# Shaping a helical minibinder against a phage transcriptional regulator

Glycine has no side chain to grip, and charged groups give up favorable contacts with water when they are buried. The site on this phage transcriptional regulator posed both problems, with a glycine-rich loop lying beside aromatic rings and a mixture of acidic and basic residues. A 72-residue minibinder had to meet that surface with two helices.

Target sequence: MELFEVYDGKASVQAVRDFFMQDDPDHPRNYWRIKRRYEAMYSLGGYSGDVTGVRGSRGNYTEDKLLDGNVYERALKAIVRGLHGCTHQSQEILNARYLSPEDEREKVWHLSNRLGLTGGDRYQRADYQACYEFADAMDVIVPRYRVDEVIPQFLRKRNEKGTKQE

Starting binder sequence: MEEEFDEEEYEEMTKFLEELEEEFVAEAEEAFESGLISEEEFEKKFEKFFEEYYEFSEKLFDLYMDAEEDAQ

Predicted complex (target, then binder):
Amino acid sequence: MELFEVYDGKASVQAVRDFFMQDDPDHPRNYWRIKRRYEAMYSLGGYSGDVTGVRGSRGNYTEDKLLDGNVYERALKAIVRGLHGCTHQSQEILNARYLSPEDEREKVWHLSNRLGLTGGDRYQRADYQACYEFADAMDVIVPRYRVDEVIPQFLRKRNEKGTKQE
Amino acid sequence: MEEEFDEEEYEEMTKFLEELEEEFVAEAEEAFESGLISEEEFEKKFEKFFEEYYEFSEKLFDLYMDAEEDAQ
């Protein structure tokens, strides 16, 4: 499913999969990192830099953490909003395979059975569609929530084919 | 031409996978119900089959998607 040949569907879907699946230092814009940062900032959220004032930079650091915590909270809300912009089948797939931690992920054949996606590559098509729907929904949500710092642009344009448009 | 051939082969492989799954399930269920294999053997057979099945179906889907991109 590609929208008017403007977007690279495979690259867009891969960007979504990377966001949920590659939790490592080379992929700092990652869903699980956002969750960990949110939880860390929550425990520091009420701290006003009442440390001694010995170093002013420590107070600035606390204020920077509060601002970062706001971005992580907004990011999680944006992801929920993007999920709810998908079709019901896609929401089931995203919840079961992408928003679930690895030890809680539903096995593909179980999910395929309960969603009626058995046979051939029906699950693969539905999984691809779910990731693309999420990429499409998030394209307008990420800037609206001002979370591009921590959530990448998922919709990838095809290579500029002879024109540079901006 | 090449787009039509790729689609026909894709559909043939899709039907092949569907038939393979149906045959496997029927055979595994019959073996279990007749006592030829235990419940543990049945579950292992299912997991092994579908692990390989979805690897194959994923590669088939990826090849189709790559062919569509190259044709553009």

All structures and outcomes here were computed rather than measured, with each effect resting on a model's assessment of the predicted interface. A script chose the swaps, all in the binder, and each variant was built from and compared with the best design so far.

1. E18A/Q72S left predicted affinity about the same and was not kept. On the binder's first helix, E18 had rested against target G119 and formed a salt bridge with target R122. Alanine preserved the glycine contact but lost the bridge, which suggested that this charge pair was dispensable. At the binder's tail, neither Q72 nor S72 held a steady contact.

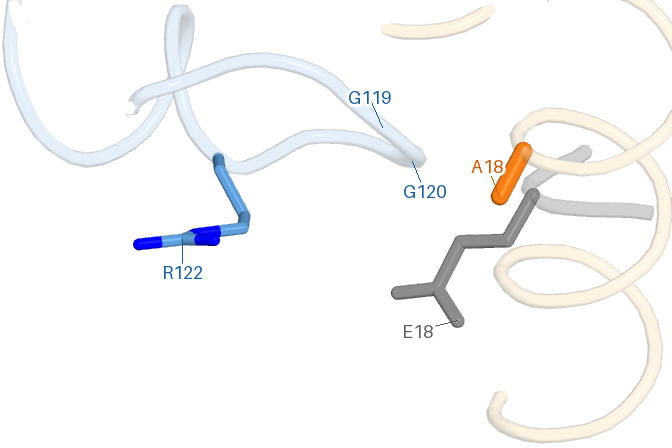
E18A beside G119, G120 and R122, with the old side chain in gray, the new one in orange and target residues in blue. Throughout, dashed lines are the polar contacts of just the one model drawn; the text goes by what most predictions agree on, which may be fewer bonds.

2. With Y10M/T14I, both on the first helix, predicted affinity decreased, and the pair was dropped. Binder Y10 had hydrogen-bonded to target D121 and R125, while binder T14 only grazed target G120. Both replacements lacked a hydroxyl, a plausible handicap beside charged residues. The model could not place this variant reliably, however, and the two effects could not be separated.

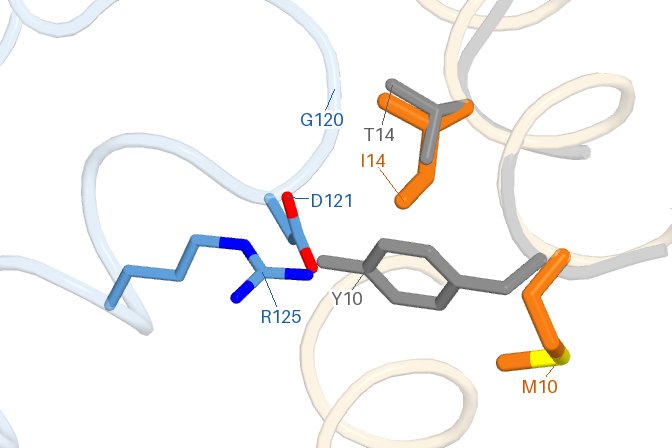
Y10M/T14I with target G120, D121 and R125.

3. L17N/E69D made no appreciable difference to predicted affinity and was set aside. On the first helix, N17 replaced leucine's packing against target G120 with a hydrogen bond to its backbone. Near the end of the second helix, D69 formed a salt bridge with target K10 and no longer sat close to the like charge of target D8. Those contacts looked attractive, but binder E58 also lost its packing on target Q124, and there was no net benefit.

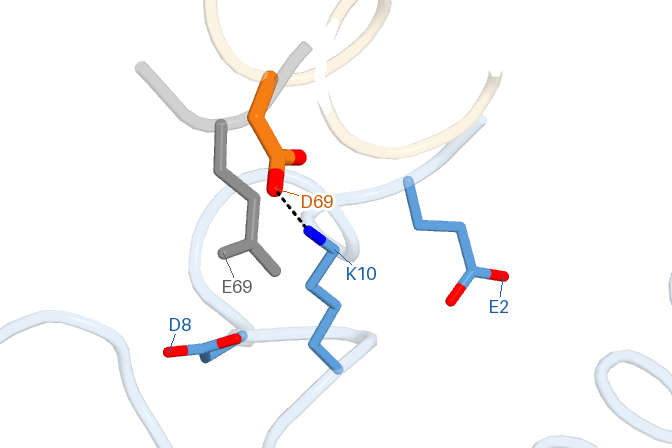
E69D with target E2, D8 and K10.

4. Predicted affinity decreased sharply with F61E, which was discarded. From the second helix, the phenylalanine had lain against target D121, Q124, R125 and Y128. No trustworthy pose emerged for glutamate. It probably could not replace the ring's broad surface, and it may have brought an unwelcome negative charge near target D121.

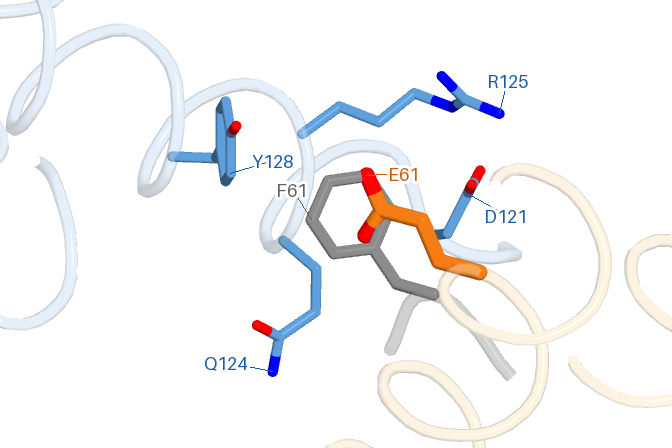
F61E with target D121, Q124, R125 and Y128.

5. Y10E/E69Q decreased predicted affinity and was not retained. It replaced the tyrosine that bonded to target D121 and R125 with an acid, and neutralized the glutamate near target D8 and K10. The resulting pose was too uncertain to read. Losing binder Y10 was a common thread with variant 2, although each time a second swap clouded the interpretation.

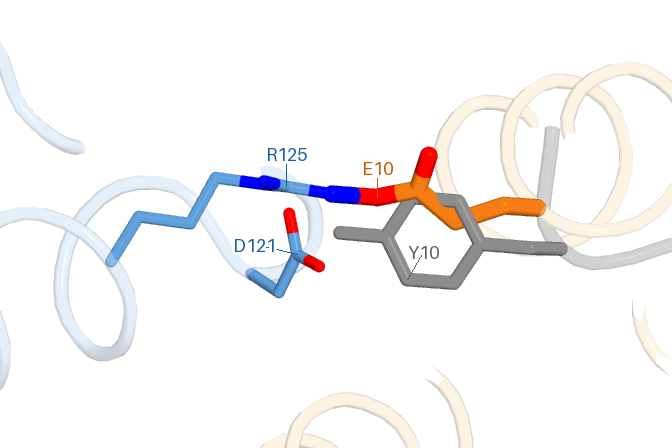
Y10E with target D121 and R125.

6. Q72S alone had little effect on predicted affinity, so glutamine stayed. Neither side chain made a lasting target contact from the binder's tail, consistent with a position contributing little in this design.

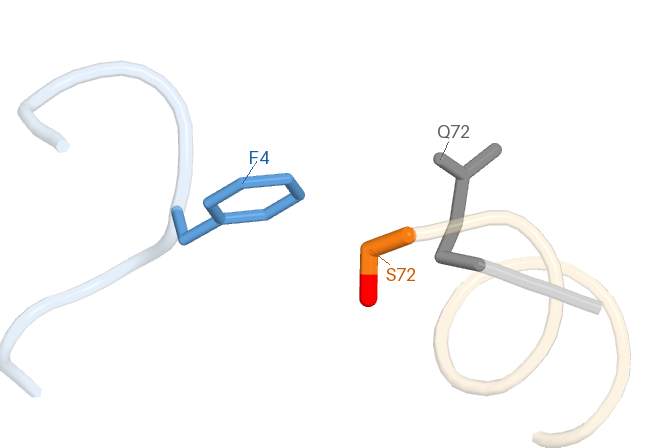
Q72S and target F4, with the old binder superimposed on the new pose.

7. T14N increased predicted affinity and became the best design so far. Where threonine had only brushed target G120, asparagine reached from the first helix to hydrogen-bond with the backbone of target D121. Loops often leave backbone groups available for bonding, and the small amide appeared well suited to this one.

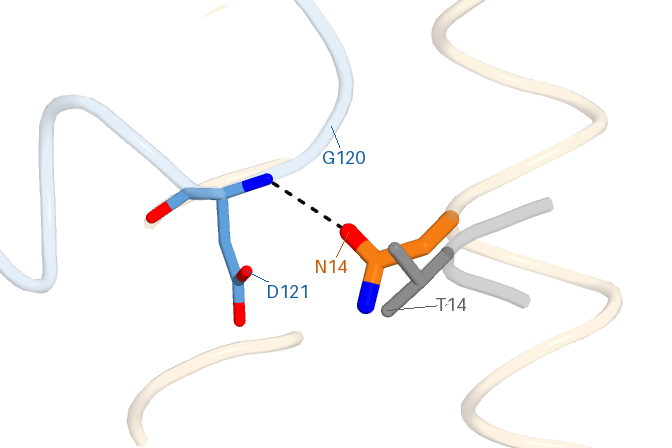
T14N with target G120 and D121.

8. Adding L17M/E18A increased predicted affinity, and both swaps were carried forward. Methionine lay against target G120 as leucine had, while alanine kept the contact with target G119 and gave up the bridge to target R122. On the second helix, binder S57 gained a hydrogen bond to target Q124 as binder E58 lost its packing there. A subtle repositioning may have helped, but the local contacts did not explain the gain.

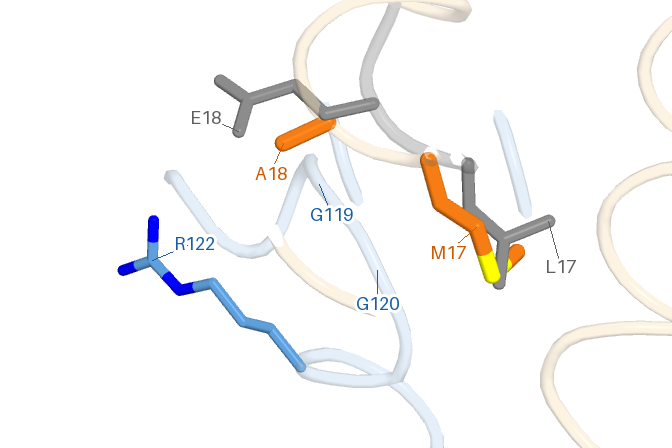
L17M/E18A with target G119, G120 and R122.

9. The reversal M17L left predicted affinity essentially unchanged, and methionine remained. Leucine still covered target G120, and target Q124 switched partners from binder S57 back to binder E58. Neither methionine nor the serine's hydrogen bond therefore seemed essential to the previous gain. Binder A18 may have helped once N14 was present, though it had shown no benefit in variant 1.

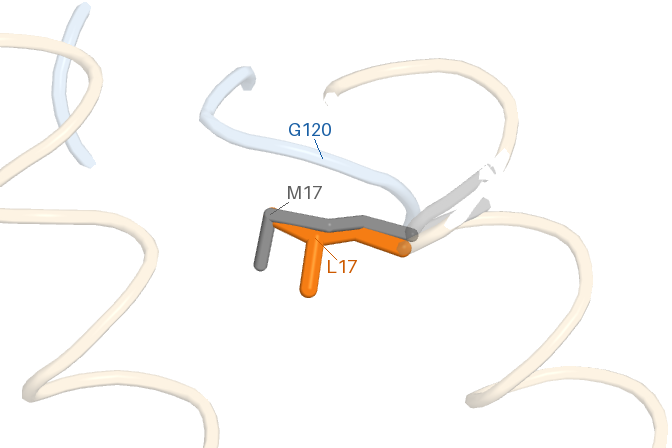
M17L with target G120.

10. For F46A/E47D, on the second helix, predicted affinity increased, making this the best design so far. Alanine touched target W109, as phenylalanine had. Binder E47 had by then been making only slight contact with target K107, whereas D47 packed against it, formed a salt bridge and hydrogen-bonded to target W109. Nearby, binder E43 gained a salt bridge to target K107, packing on target W109 and a hydrogen bond to target H110. The smaller side chains may have let the helix settle closer, but neither swap was tested alone.

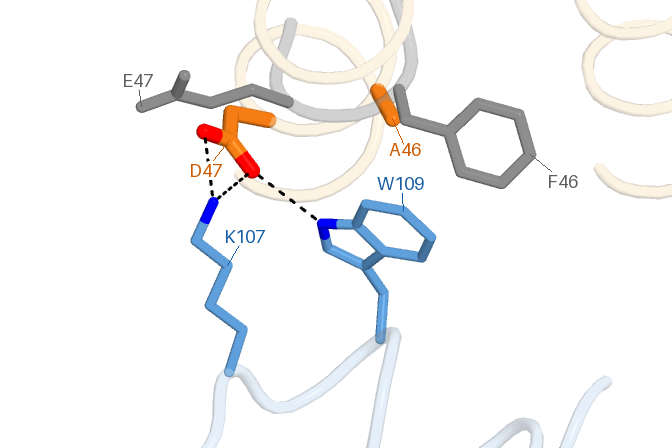
F46A/E47D with target K107 and W109.

11. D47Y produced a large decrease in predicted affinity, and aspartate was retained. Tyrosine still leaned on target K107 but lost the salt bridge and the hydrogen bond to target W109. Binder E43 also lost its contacts with target W109 and H110. A bulky, neutral ring seemed to disrupt a network that the short acid had supported.

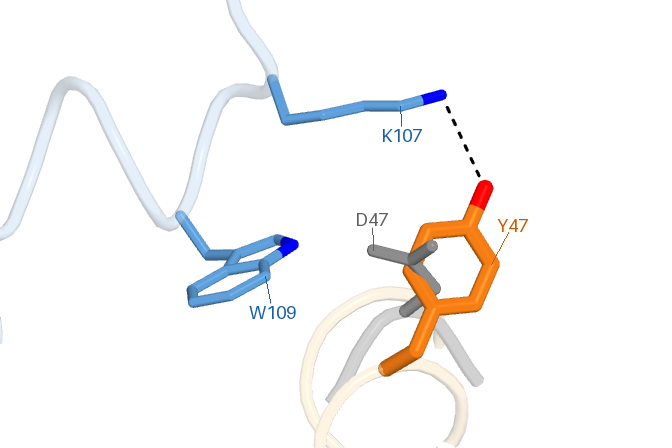
D47Y with target K107 and W109.

12. Predicted affinity held roughly steady with Y54E/E58A, which was not adopted. In the middle of the second helix, binder Y54 had packed against target V108 and W109. Glutamate kept the valine contact and hydrogen-bonded to the tryptophan's backbone, perhaps compensating for the missing ring. Binder position 58 only skimmed target Q124 with either side chain.

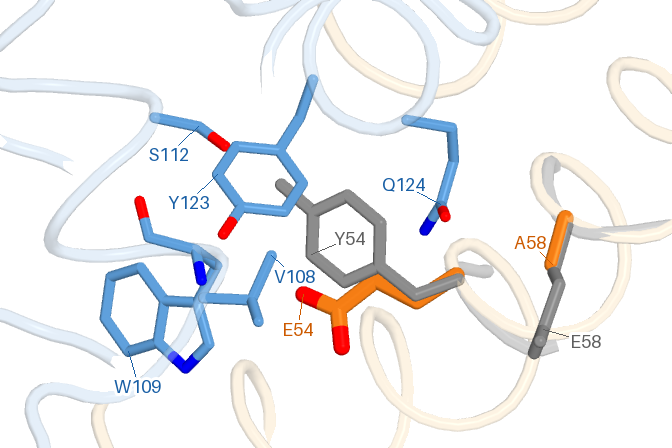
Y54E/E58A with target V108, W109, S112, Y123 and Q124.

13. Y10T/E58A decreased predicted affinity substantially and was dropped. Threonine scarcely reached target D121 and made neither of tyrosine's hydrogen bonds, while A58 stayed marginal at target Q124. Binder N14 and E69 picked up contacts, but binder A18, E21 and S57 lost packing along the target's T118–D121 loop. Since E58A had been tolerated in variant 12, the likelier cause was a hydroxyl on too short a side chain at binder position 10.

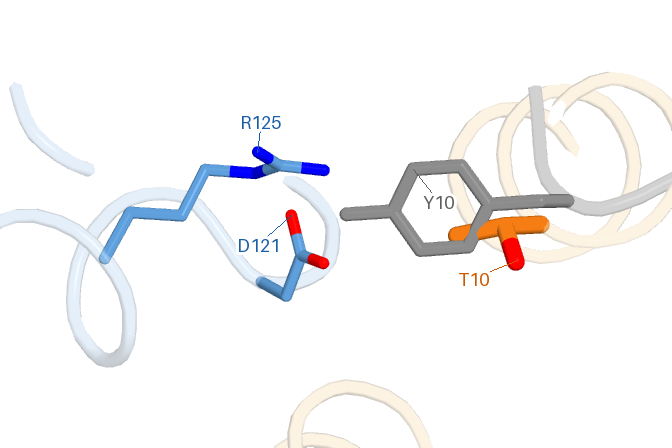
Y10T with target D121 and R125.

14. V25F/Y54E brought no clear change in predicted affinity and was not kept. On the first helix, valine had made no steady contact, whereas phenylalanine reached target W109 and N113. Binder E54 again touched target V108 and bonded to the backbone of target W109. Binder E69 also gained a salt bridge with target K10, yet the added contacts did not amount to a better design.

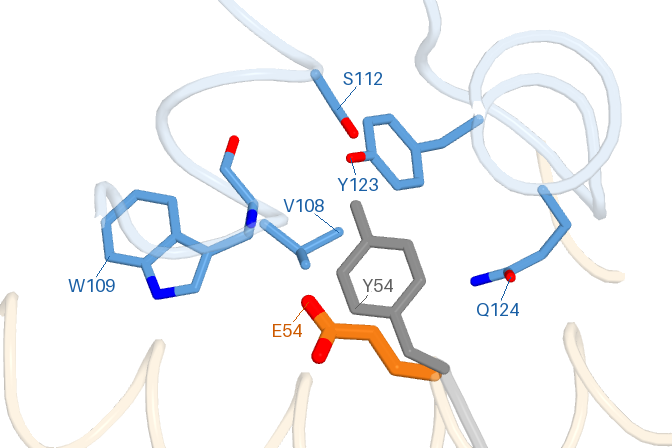
Y54E with target V108, W109, S112, Y123 and Q124.

15. With E43D/F61Y, predicted affinity decreased, and neither swap was carried forward. The shorter D43 lost its links to target K107 and H110 and only grazed target W109. Binder Y61 kept the phenylalanine's packing partners, although binder Y64 lost contact with target R125. Insufficient reach at binder position 43 was a plausible explanation, but a cost from the added hydroxyl could not be excluded.

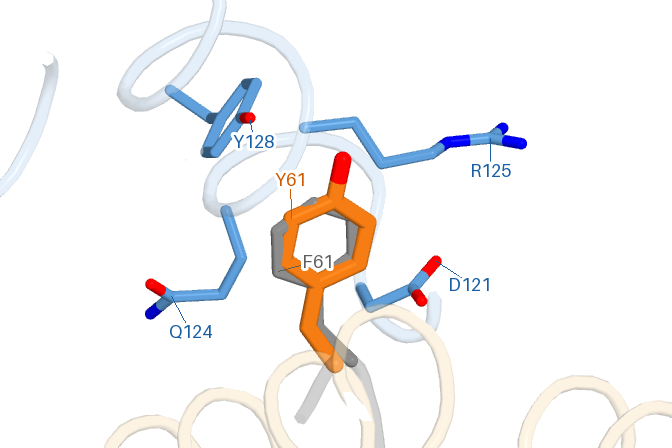
F61Y with target D121, Q124, R125 and Y128.

16. Y10L decreased predicted affinity, so tyrosine stayed. Leucine made no steady target contact, forfeiting the hydrogen bonds to target D121 and R125. Binder N14 gained a bond to target D121, while binder S57 lost its packing there. This single swap supported what the paired ones had suggested: the position appeared to need tyrosine's combination of reach and a polar tip.

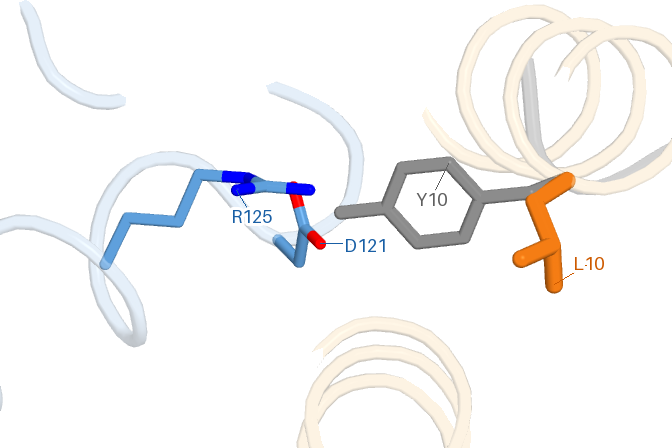
Y10L with target D121 and R125.

The best design overall was variant 10, carrying T14N/L17M/E18A/F46A/E47D. Its predicted affinity was far higher than that of the starting binder, and its interface was modelled with confidence.

Final binder sequence: MEEEFDEEEYEEMNKFMAELEEEFVAEAEEAFESGLISEEEFEKKADKFFEEYYEFSEKLFDLYMDAEEDAQ

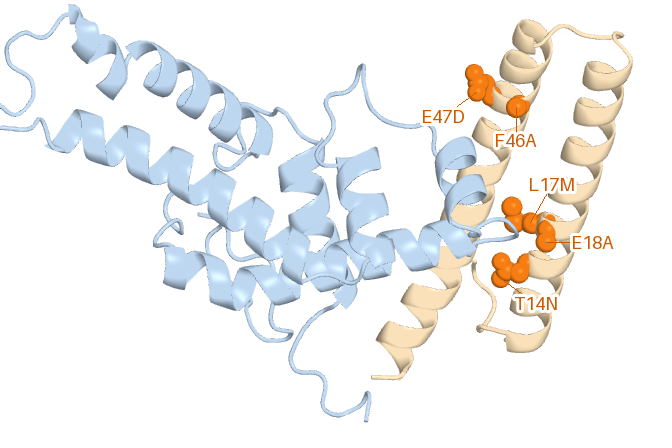
The final complex, with the target in pale blue, the binder in pale orange and side chains that differ from the start as orange spheres.

Around target D121 and R125, the predictions favored tyrosine at binder position 10 for hydrogen bonding and phenylalanine at binder position 61 for packing that extended to target Q124 and Y128. Along the target's glycine-rich loop, they favored an amide at binder position 14 to engage the backbone, with methionine or leucine at 17 and alanine at 18 lying against the glycines.

Around target K107, W109 and H110, the preferred binder arrangement was a long acid at 43, a small side chain at 46 and a short acid at 47, with F50 against the tryptophan. Binder positions 54, 58 and 72 appeared more forgiving. The predictions argued against replacing binder Y10, putting an acid at binder position 61 or a bulky neutral ring at 47, and possibly against shortening binder E43.